# A nanobody against a Streptomyces F420-dependent oxidoreductase

A methionine sat in the middle of this site, offering its flexible, greasy side chain from a helix flanked by strands and loops. It belonged to our target, a TIGR03618 family F420-dependent PPOX class oxidoreductase from Streptomyces. Every structure and binding outcome here came from computational prediction, and none was measured.

The target sequence: MADEVIPRVARGWIDDRAFAVLGIPRTDGSPHLSVVWCMTDGDEVLVSTLRERLKYRLLERDPRATLLVYPRENPNSYVSVEGTVAFHEEGAADLIQALAMRYKGRPYPEEPDAERVTVRLKPERVFVRERPAAGR

The starting nanobody: QVQLVESGGGLVQPGGRLRLSCAASGFTDKRSFMQWYRQSPGTERELVAAIYIRLKKTDYGDSVKGRFTISRDNAKTTVYLEMNSLKPEDTATYYCSAFISNKWYWGRGTQVTVSS

Structure prediction before any mutation:
Amino acid sequence: MADEVIPRVARGWIDDRAFAVLGIPRTDGSPHLSVVWCMTDGDEVLVSTLRERLKYRLLERDPRATLLVYPRENPNSYVSVEGTVAFHEEGAADLIQALAMRYKGRPYPEEPDAERVTVRLKPERVFVRERPAAGR
Amino acid sequence: QVQLVESGGGLVQPGGRLRLSCAASGFTDKRSFMQWYRQSPGTERELVAAIYIRLKKTDYGDSVKGRFTISRDNAKTTVYLEMNSLKPEDTATYYCSAFISNKWYWGRGTQVTVSS
């Protein structure tokens, strides 16, 4: 088997409804931060957005992003995924529904006029900090 | 016209097994995906299992993970839910749903009752 780009423990966090923060540099160097839902797909991490959102415009100009993910049950542990983003429109409506099912257990509201886009983060640098859960 | 028809429900003892089927007609979109939901009286519908064709993924609700399996007949638009190690808590109306062209479709449901 090829070496894993995302270590197994971190993959487990990402795919278990983890809290995630997507960081994107603005033109002045300050970070745009937003809370997102995410899941893995092979060696990449998927995030859903809308074409009209600021994060889409920022990534379209400069596709570098960082995703910080920490497990729900042990927020002292985390993975930081730095990499380059590509956009993918096919299946984007499916992705937001899959994320909503995973995170909320129910359908995402219908969006007849929405332009959903998948953000595919290809990892270039991955850092994992694994801490024991206090008293758990 | 899109139609989803569930079948295979019934009365079963704890520890038993059932296989639900959802026959879909009125569409052939390979981009559609299908899900099973369930609802007991006085509760919200909850996800049981999903098969996402375009994402090449399956997902399960926490309460059924390891006991239930979703699958699809590649030759037909039929989705199955194999239910093993059934518990009284699994008693519910089970609904098949499909997401086609940004719209949700729901079947009428089939009853599963797990009781000794």
């Amino acid at each position: 088997m090829a070496d894993e780009v995302i270590p197994r423990v971190a993959r487990g966090w990402i795919d278990d409804r983890a809290f995630a923060v997507l960081g994107i540099p603005r033109t002045d160097g300050s970070p745009h931060l937003s809370v997102v839902w995410c899941m893995t797909d092979g060696d990449e991490v998927l995030v859903s957005t809308l074409r009209e959102r600021l994060k889409y415009r920022l990534l379209e100009r400069d596709p570098r992003a960082t995703l910080l993910v920490y497990p729900r049950e042990n927020p002292n542990s985390y993975v930081s995924v730095e990499g380059t983003v590509a956009f993918h429109e096919e299946g984007a409506a499916d992705l937001i529904q899959a994320l909503a099912m995973r995170y909320k257990g129910r359908p995402y509201p219908e969006e007849p006029d929405a332009e959903r886009v998948t953000v595919r983060l290809k990892p270039e640098r991955v850092f994992v900090r694994e801490r024991p859960a206090a008293g758990r | 016209q899109v139609q989803l028809v569930e079948s295979g429900g019934g009365l079963v003892q704890p520890g038993g097994r059932l296989r639900l089927s959802c026959a879909a007609s009125g569409f052939t979109d390979k981009r559609s995906f299908m899900q099973w939901y369930r609802q007991s009286p006085g509760t919200e519908r909850e996800l049981v299992a999903a098969i996402y064709i375009r994402l090449k993924k399956t997902d399960y609700g926490d309460s059924v993970k390891g006991r239930f399996t979703i699958s699809r007949d590649n030759a037909k638009t039929t989705v199955y839910l194999e239910m093993n190690s059934l518990k009284p808590e699994d008693t519910a109306t089970y609904y098949c749903s499909a997401f086609i062209s940004n719209k949700w479709y729901w079947g009428r449901g089939t009853q599963v009752t797990v009781s000794s």

That methionine was target M101, and binder Q35, Y37 and L47 gathered around it. Numbering runs sequentially along each chain, without an antibody scheme. Each mutant was built on, and compared with, the best design so far, which we will call the parent.

## The helix face and its rim

We began with Q to R at position 35, where the CDR1 glutamine rested against target M101. Predicted binding was much weaker, and the parent stayed. The mutant could not be placed reliably on the target; perhaps a long, charged side chain was hard to accommodate beside the methionine.

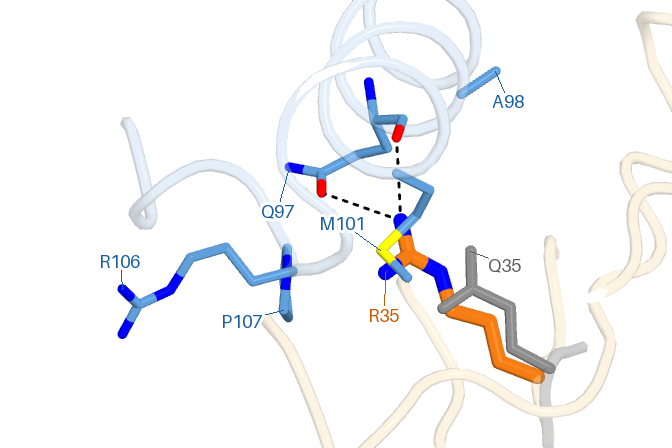
Q to R at position 35 near target Q97, M101 and P107, with the old side chain gray, the new one orange and target residues blue. Only one of the repeated predictions is pictured each time, with dashes for its possible hydrogen bonds; only those that persist from model to model count as bonds in the text.

Next came R to N at position 31 and N to L at position 102. The arginine grazed target D94, and the asparagine grazed target A93 and E110. Computed binding went down sharply, so neither was kept. Binder N31 made no lasting contact, while L102 only brushed target A93. Removing a positive charge near an acidic patch may have hurt, though such faint contacts explained little.

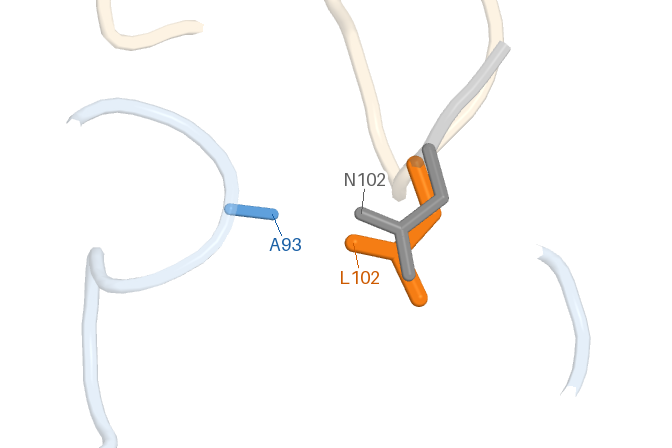
N to L at position 102, beside target A93.

## Between the helix and the strands

The following mutant combined L to Y at position 55 with W to Y at position 104. The leucine lightly touched target G91, D94, L95 and A98. The tryptophan lay against target Q97 and P107, its backbone hydrogen-bonded to E110. Predicted affinity increased greatly, and this became the parent.

Binder Y55 now nestled against target M39, L46, L95 and A98, apparently filling a hydrophobic hollow that leucine had scarcely reached. Binder Y104 hydrogen-bonded to target Q97 and packed against Q97, M101 and P107, while binder K57 gained a salt bridge to target D15. Either tyrosine, or both, could have supplied the gain.

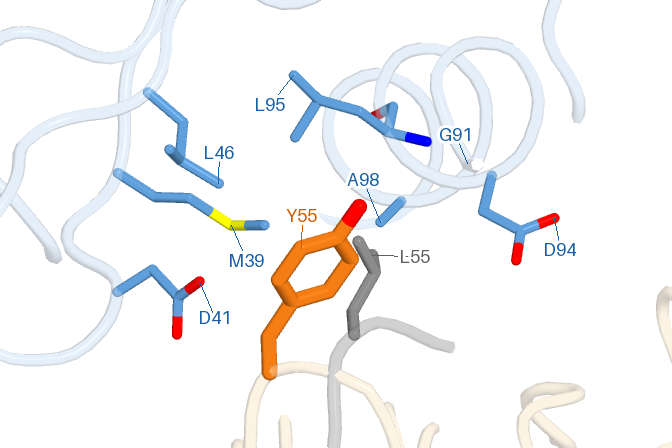
L to Y at position 55, among target M39, L46, L95 and A98.

Then came Y to T at position 55, replacing the ring in that hollow. This was predicted to be strongly deleterious, and the tyrosine stayed. No dependable pose emerged. Threonine was probably too short to span the gap between helix and strands.

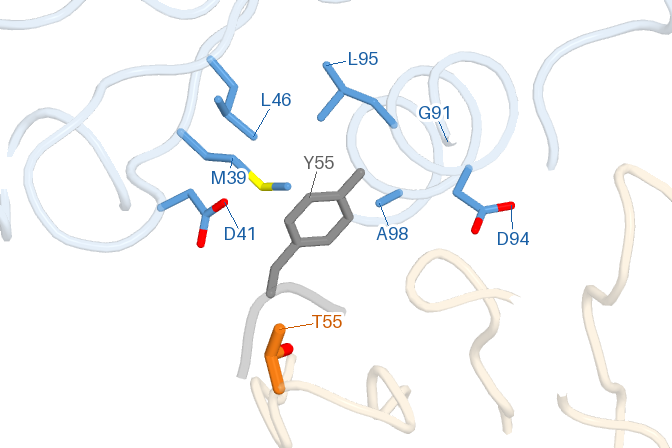
Y to T at position 55, overlaid on the parent's pose near target M39, L46, L95 and A98.

## Along the helix and its charged neighbors

In the next mutant, F to G at position 33 accompanied N to Y at position 102. The phenylalanine covered target Q97 and A98; the asparagine just reached target A93. Predicted binding was weaker, and both were dropped. Binder G33 made a backbone hydrogen bond to target D94, and Y102 contacted target A93, E111, A114 and R116. However, binder D29 approached the like-charged target E90, and binder L47 left target G105. The new contacts may have come at the expense of the overall fit.

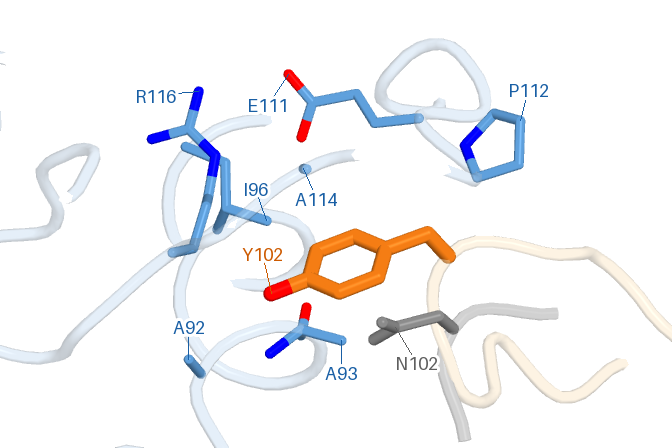
N to Y at position 102 near target A93, E111, A114 and R116, with the old binder overlaid on the new pose.

We then saw D to W at position 59 with F to H at position 99. The aspartate formed a salt bridge with target R102, and the phenylalanine leaned on target D94 and Q97. Predicted affinity decreased steeply, leaving the parent in place. The resulting pose was too uncertain to read. Losing the charge pair was a plausible cause, as was the smaller, more polar ring.

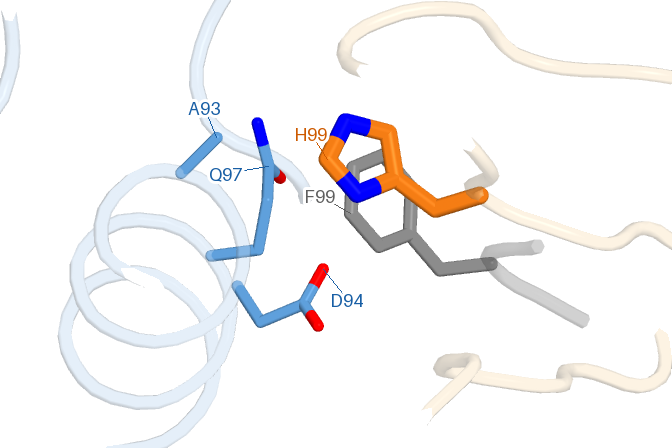
F to H at position 99, near target A93, D94 and Q97.

Another mutant paired R to S at position 54 with T to V at position 58. The arginine made salt bridges to target E90 and D94, while the threonine skimmed target R102. Computed binding went down, and the pair was set aside. Neither replacement held a steady contact. The lost salt bridges seemed the likelier reason, although the mutations were not tested separately.

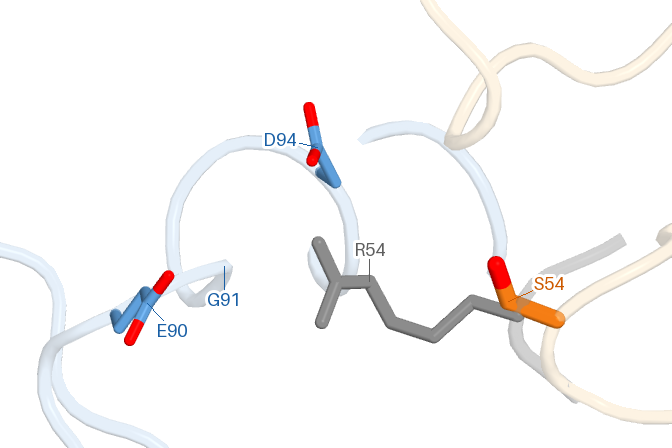
R to S at position 54, near target E90, G91 and D94.

Y to F at position 52 arrived together with N to W at position 102. The tyrosine sat on target A98 and M101, and the asparagine grazed target A93. These mutations were expected to reduce affinity greatly and were not retained. Binder F52 still covered target A98 and M101 and added R102, while W102 pressed on target A93. Yet binder R54 lost its salt bridge to target E90. The missing hydroxyl or the bulky tryptophan might have disturbed the fit.

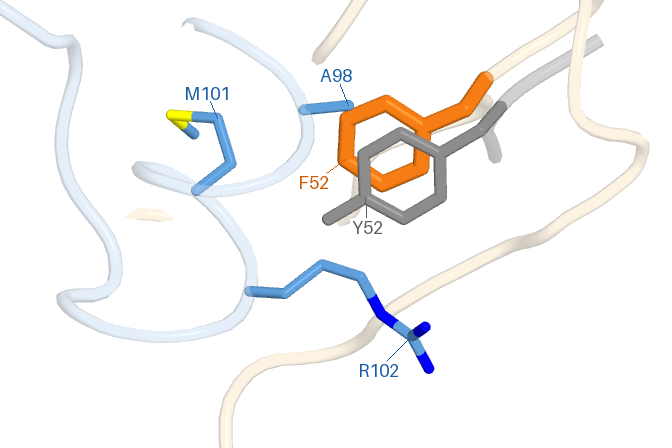
Y to F at position 52, beside target A98, M101 and R102.

Next was F to Y at position 99, where the CDR3 ring lay against target D94 and Q97. Predicted binding was stronger, and this mutant became the parent. The tyrosine touched the same residues, so the contacts did not explain the gain. A hydroxyl may simply have suited these polar neighbors.

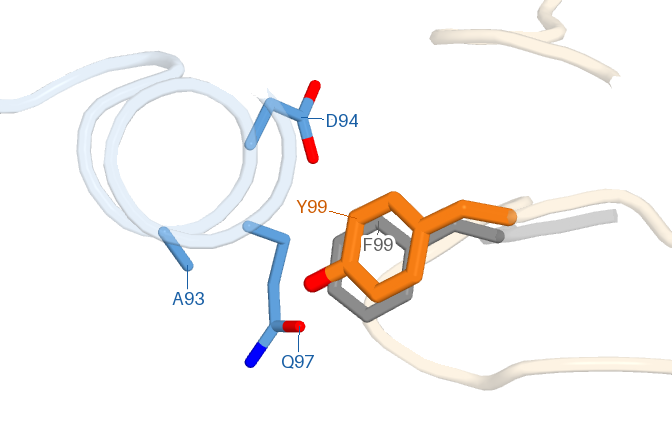
F to Y at position 99, beside target A93, D94 and Q97.

## Around target Q97, A98 and M101

The next mutant carried Y to D at position 52 and K to F at position 57. In this parent, the tyrosine packed against target A98, M101 and R102 and hydrogen-bonded to the R102 backbone. The lysine paired with target D15, touched M39 and hydrogen-bonded to T40. Computed binding went far down, and the parent stood. The pose shifted, putting binder D52 near the like-charged target D94 and binder F57 on target M101. Charge repulsion and the loss of both anchors probably contributed.

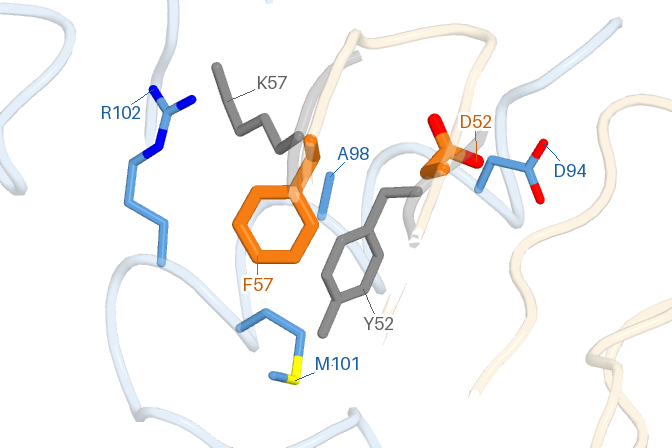
K to F at position 57 and Y to D at position 52 near target D94, A98, M101 and R102, with the old binder overlaid on the new pose.

Y to V at position 52 then changed only that ring over target A98, M101 and R102. A large decrease in predicted affinity followed, so tyrosine remained. Valine reached only target A98, and binder Y37 lost its hold on target M101 and G105. A small hydrophobic group apparently could not replace the tyrosine's reach and hydrogen bond.

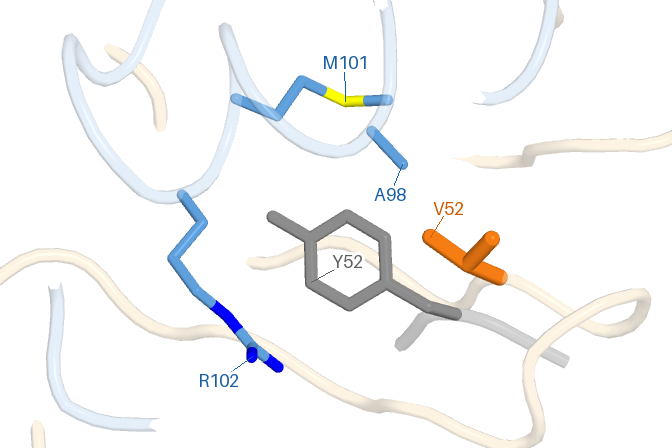
Y to V at position 52, beside target A98, M101 and R102.

Then Q to W at position 35 was joined by Y to D at position 99. The glutamine now only brushed target M101, and the tyrosine rested on target D94 and Q97. The combination was predicted to be highly deleterious and was discarded. Binder W35 packed against target M101 and P107, but binder Y37 lost M101, and D99 scarcely reached target Q97. Tryptophan may have crowded its neighbor, while aspartate offered no ring and a negative charge near an acidic surface.

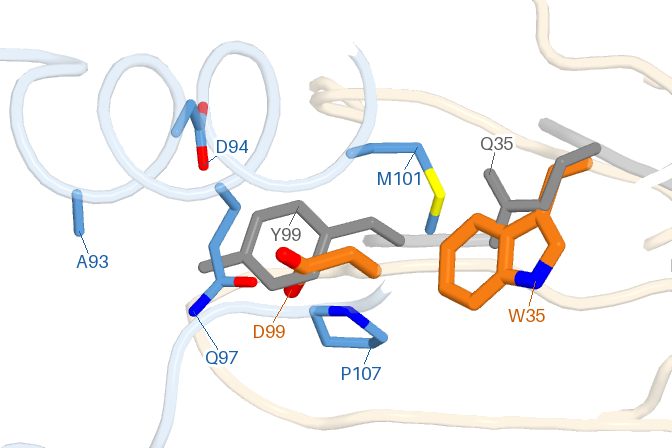
Y to D at position 99 and Q to W at position 35, near target D94, Q97, M101 and P107.

S to L at position 32 came with Y to Q at position 99. The serine had no regular target partner, whereas the tyrosine lay on target D94 and Q97. Predicted binding was far weaker, and the parent was kept. Binder L32 found no partner either. Binder Q99 hydrogen-bonded to target Q97, but the ring's packing disappeared, as did that of binder Y104 on Q97. The hydrogen bond was probably poor compensation, though the leucine could also have mattered.

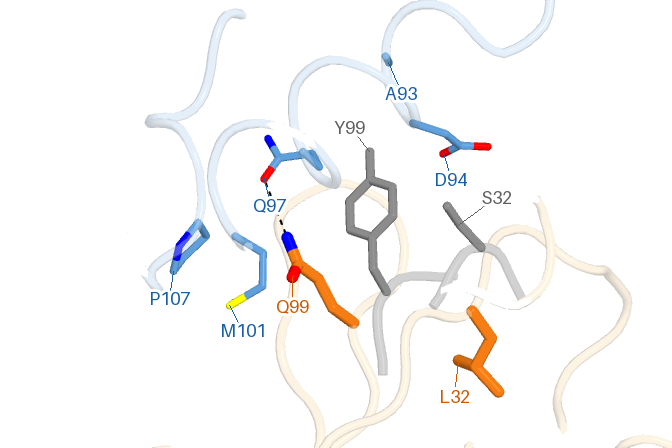
Y to Q at position 99 and S to L at position 32, near target D94, Q97 and M101.

Next came F to N at position 33, where the ring spanned target Q97, A98 and M101. This was predicted to be neutral, and the parent kept its phenylalanine. The asparagine hydrogen-bonded to the backbone of target D94, and binder Q35 moved onto target M101. These gains may have offset the missing ring.

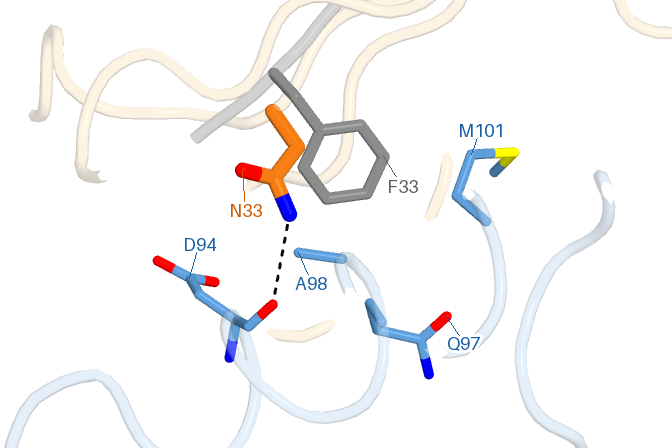
F to N at position 33, near target D94, Q97, A98 and M101.

## The acidic edge

I to T at position 53 was paired with N to K at position 102. The isoleucine made no consistent target contact, and the asparagine grazed target A93 and D94. Computed binding went up, and both mutations were carried forward. Binder T53 stayed off the target and K102 still only grazed it, but binder R54 gained a salt bridge to target D41 while nearing the like-charged R120. A subtle CDR2 adjustment or added positive charge near target D94 might have helped; the contacts did not settle it.

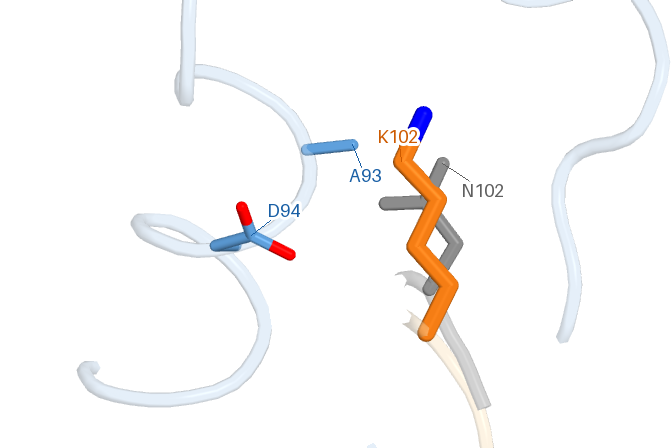
N to K at position 102, beside target A93 and D94.

That mutant was the best overall, with a confidently modelled interface and much stronger predicted binding than the start. It carried binder T53, Y55, Y99, K102 and Y104.

The final sequence: QVQLVESGGGLVQPGGRLRLSCAASGFTDKRSFMQWYRQSPGTERELVAAIYTRYKKTDYGDSVKGRFTISRDNAKTTVYLEMNSLKPEDTATYYCSAYISKKYYWGRGTQVTVSS

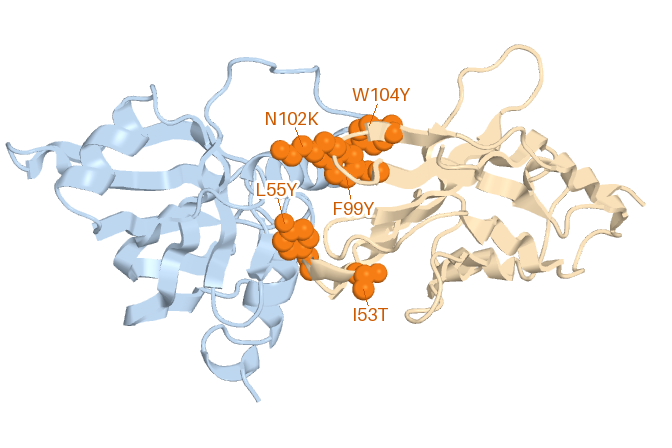
The final complex, with the target pale blue, the binder pale orange and side chains differing from the start as orange spheres.

## What this target wanted

The predictions favored tyrosines around the helix. Binder Y55 filled the hollow at target M39, L46, L95 and A98, and Y52 covered target A98, M101 and R102. Binder Y99 lay on target D94 and Q97, hydrogen-bonding to D94 in the final model. Single mutations supported each of these choices. Binder Y104, never tested alone, joined framework Y37 and L47 around target M101, while position 33 tolerated either phenylalanine or asparagine.

Around this core, the models favored complementary charges: binder R31 with target E90 and D94, binder R54 with target D41, binder K57 with target D15, and binder D59 with target R102.

The predictions argued against small side chains at binder positions 52 and 55 and against arginine at 35. Less certainly, because the mutations came in pairs, they disfavored removing those charges, losing the benzene ring at 99, or placing tryptophan at 35 or bulky, uncharged residues at 102.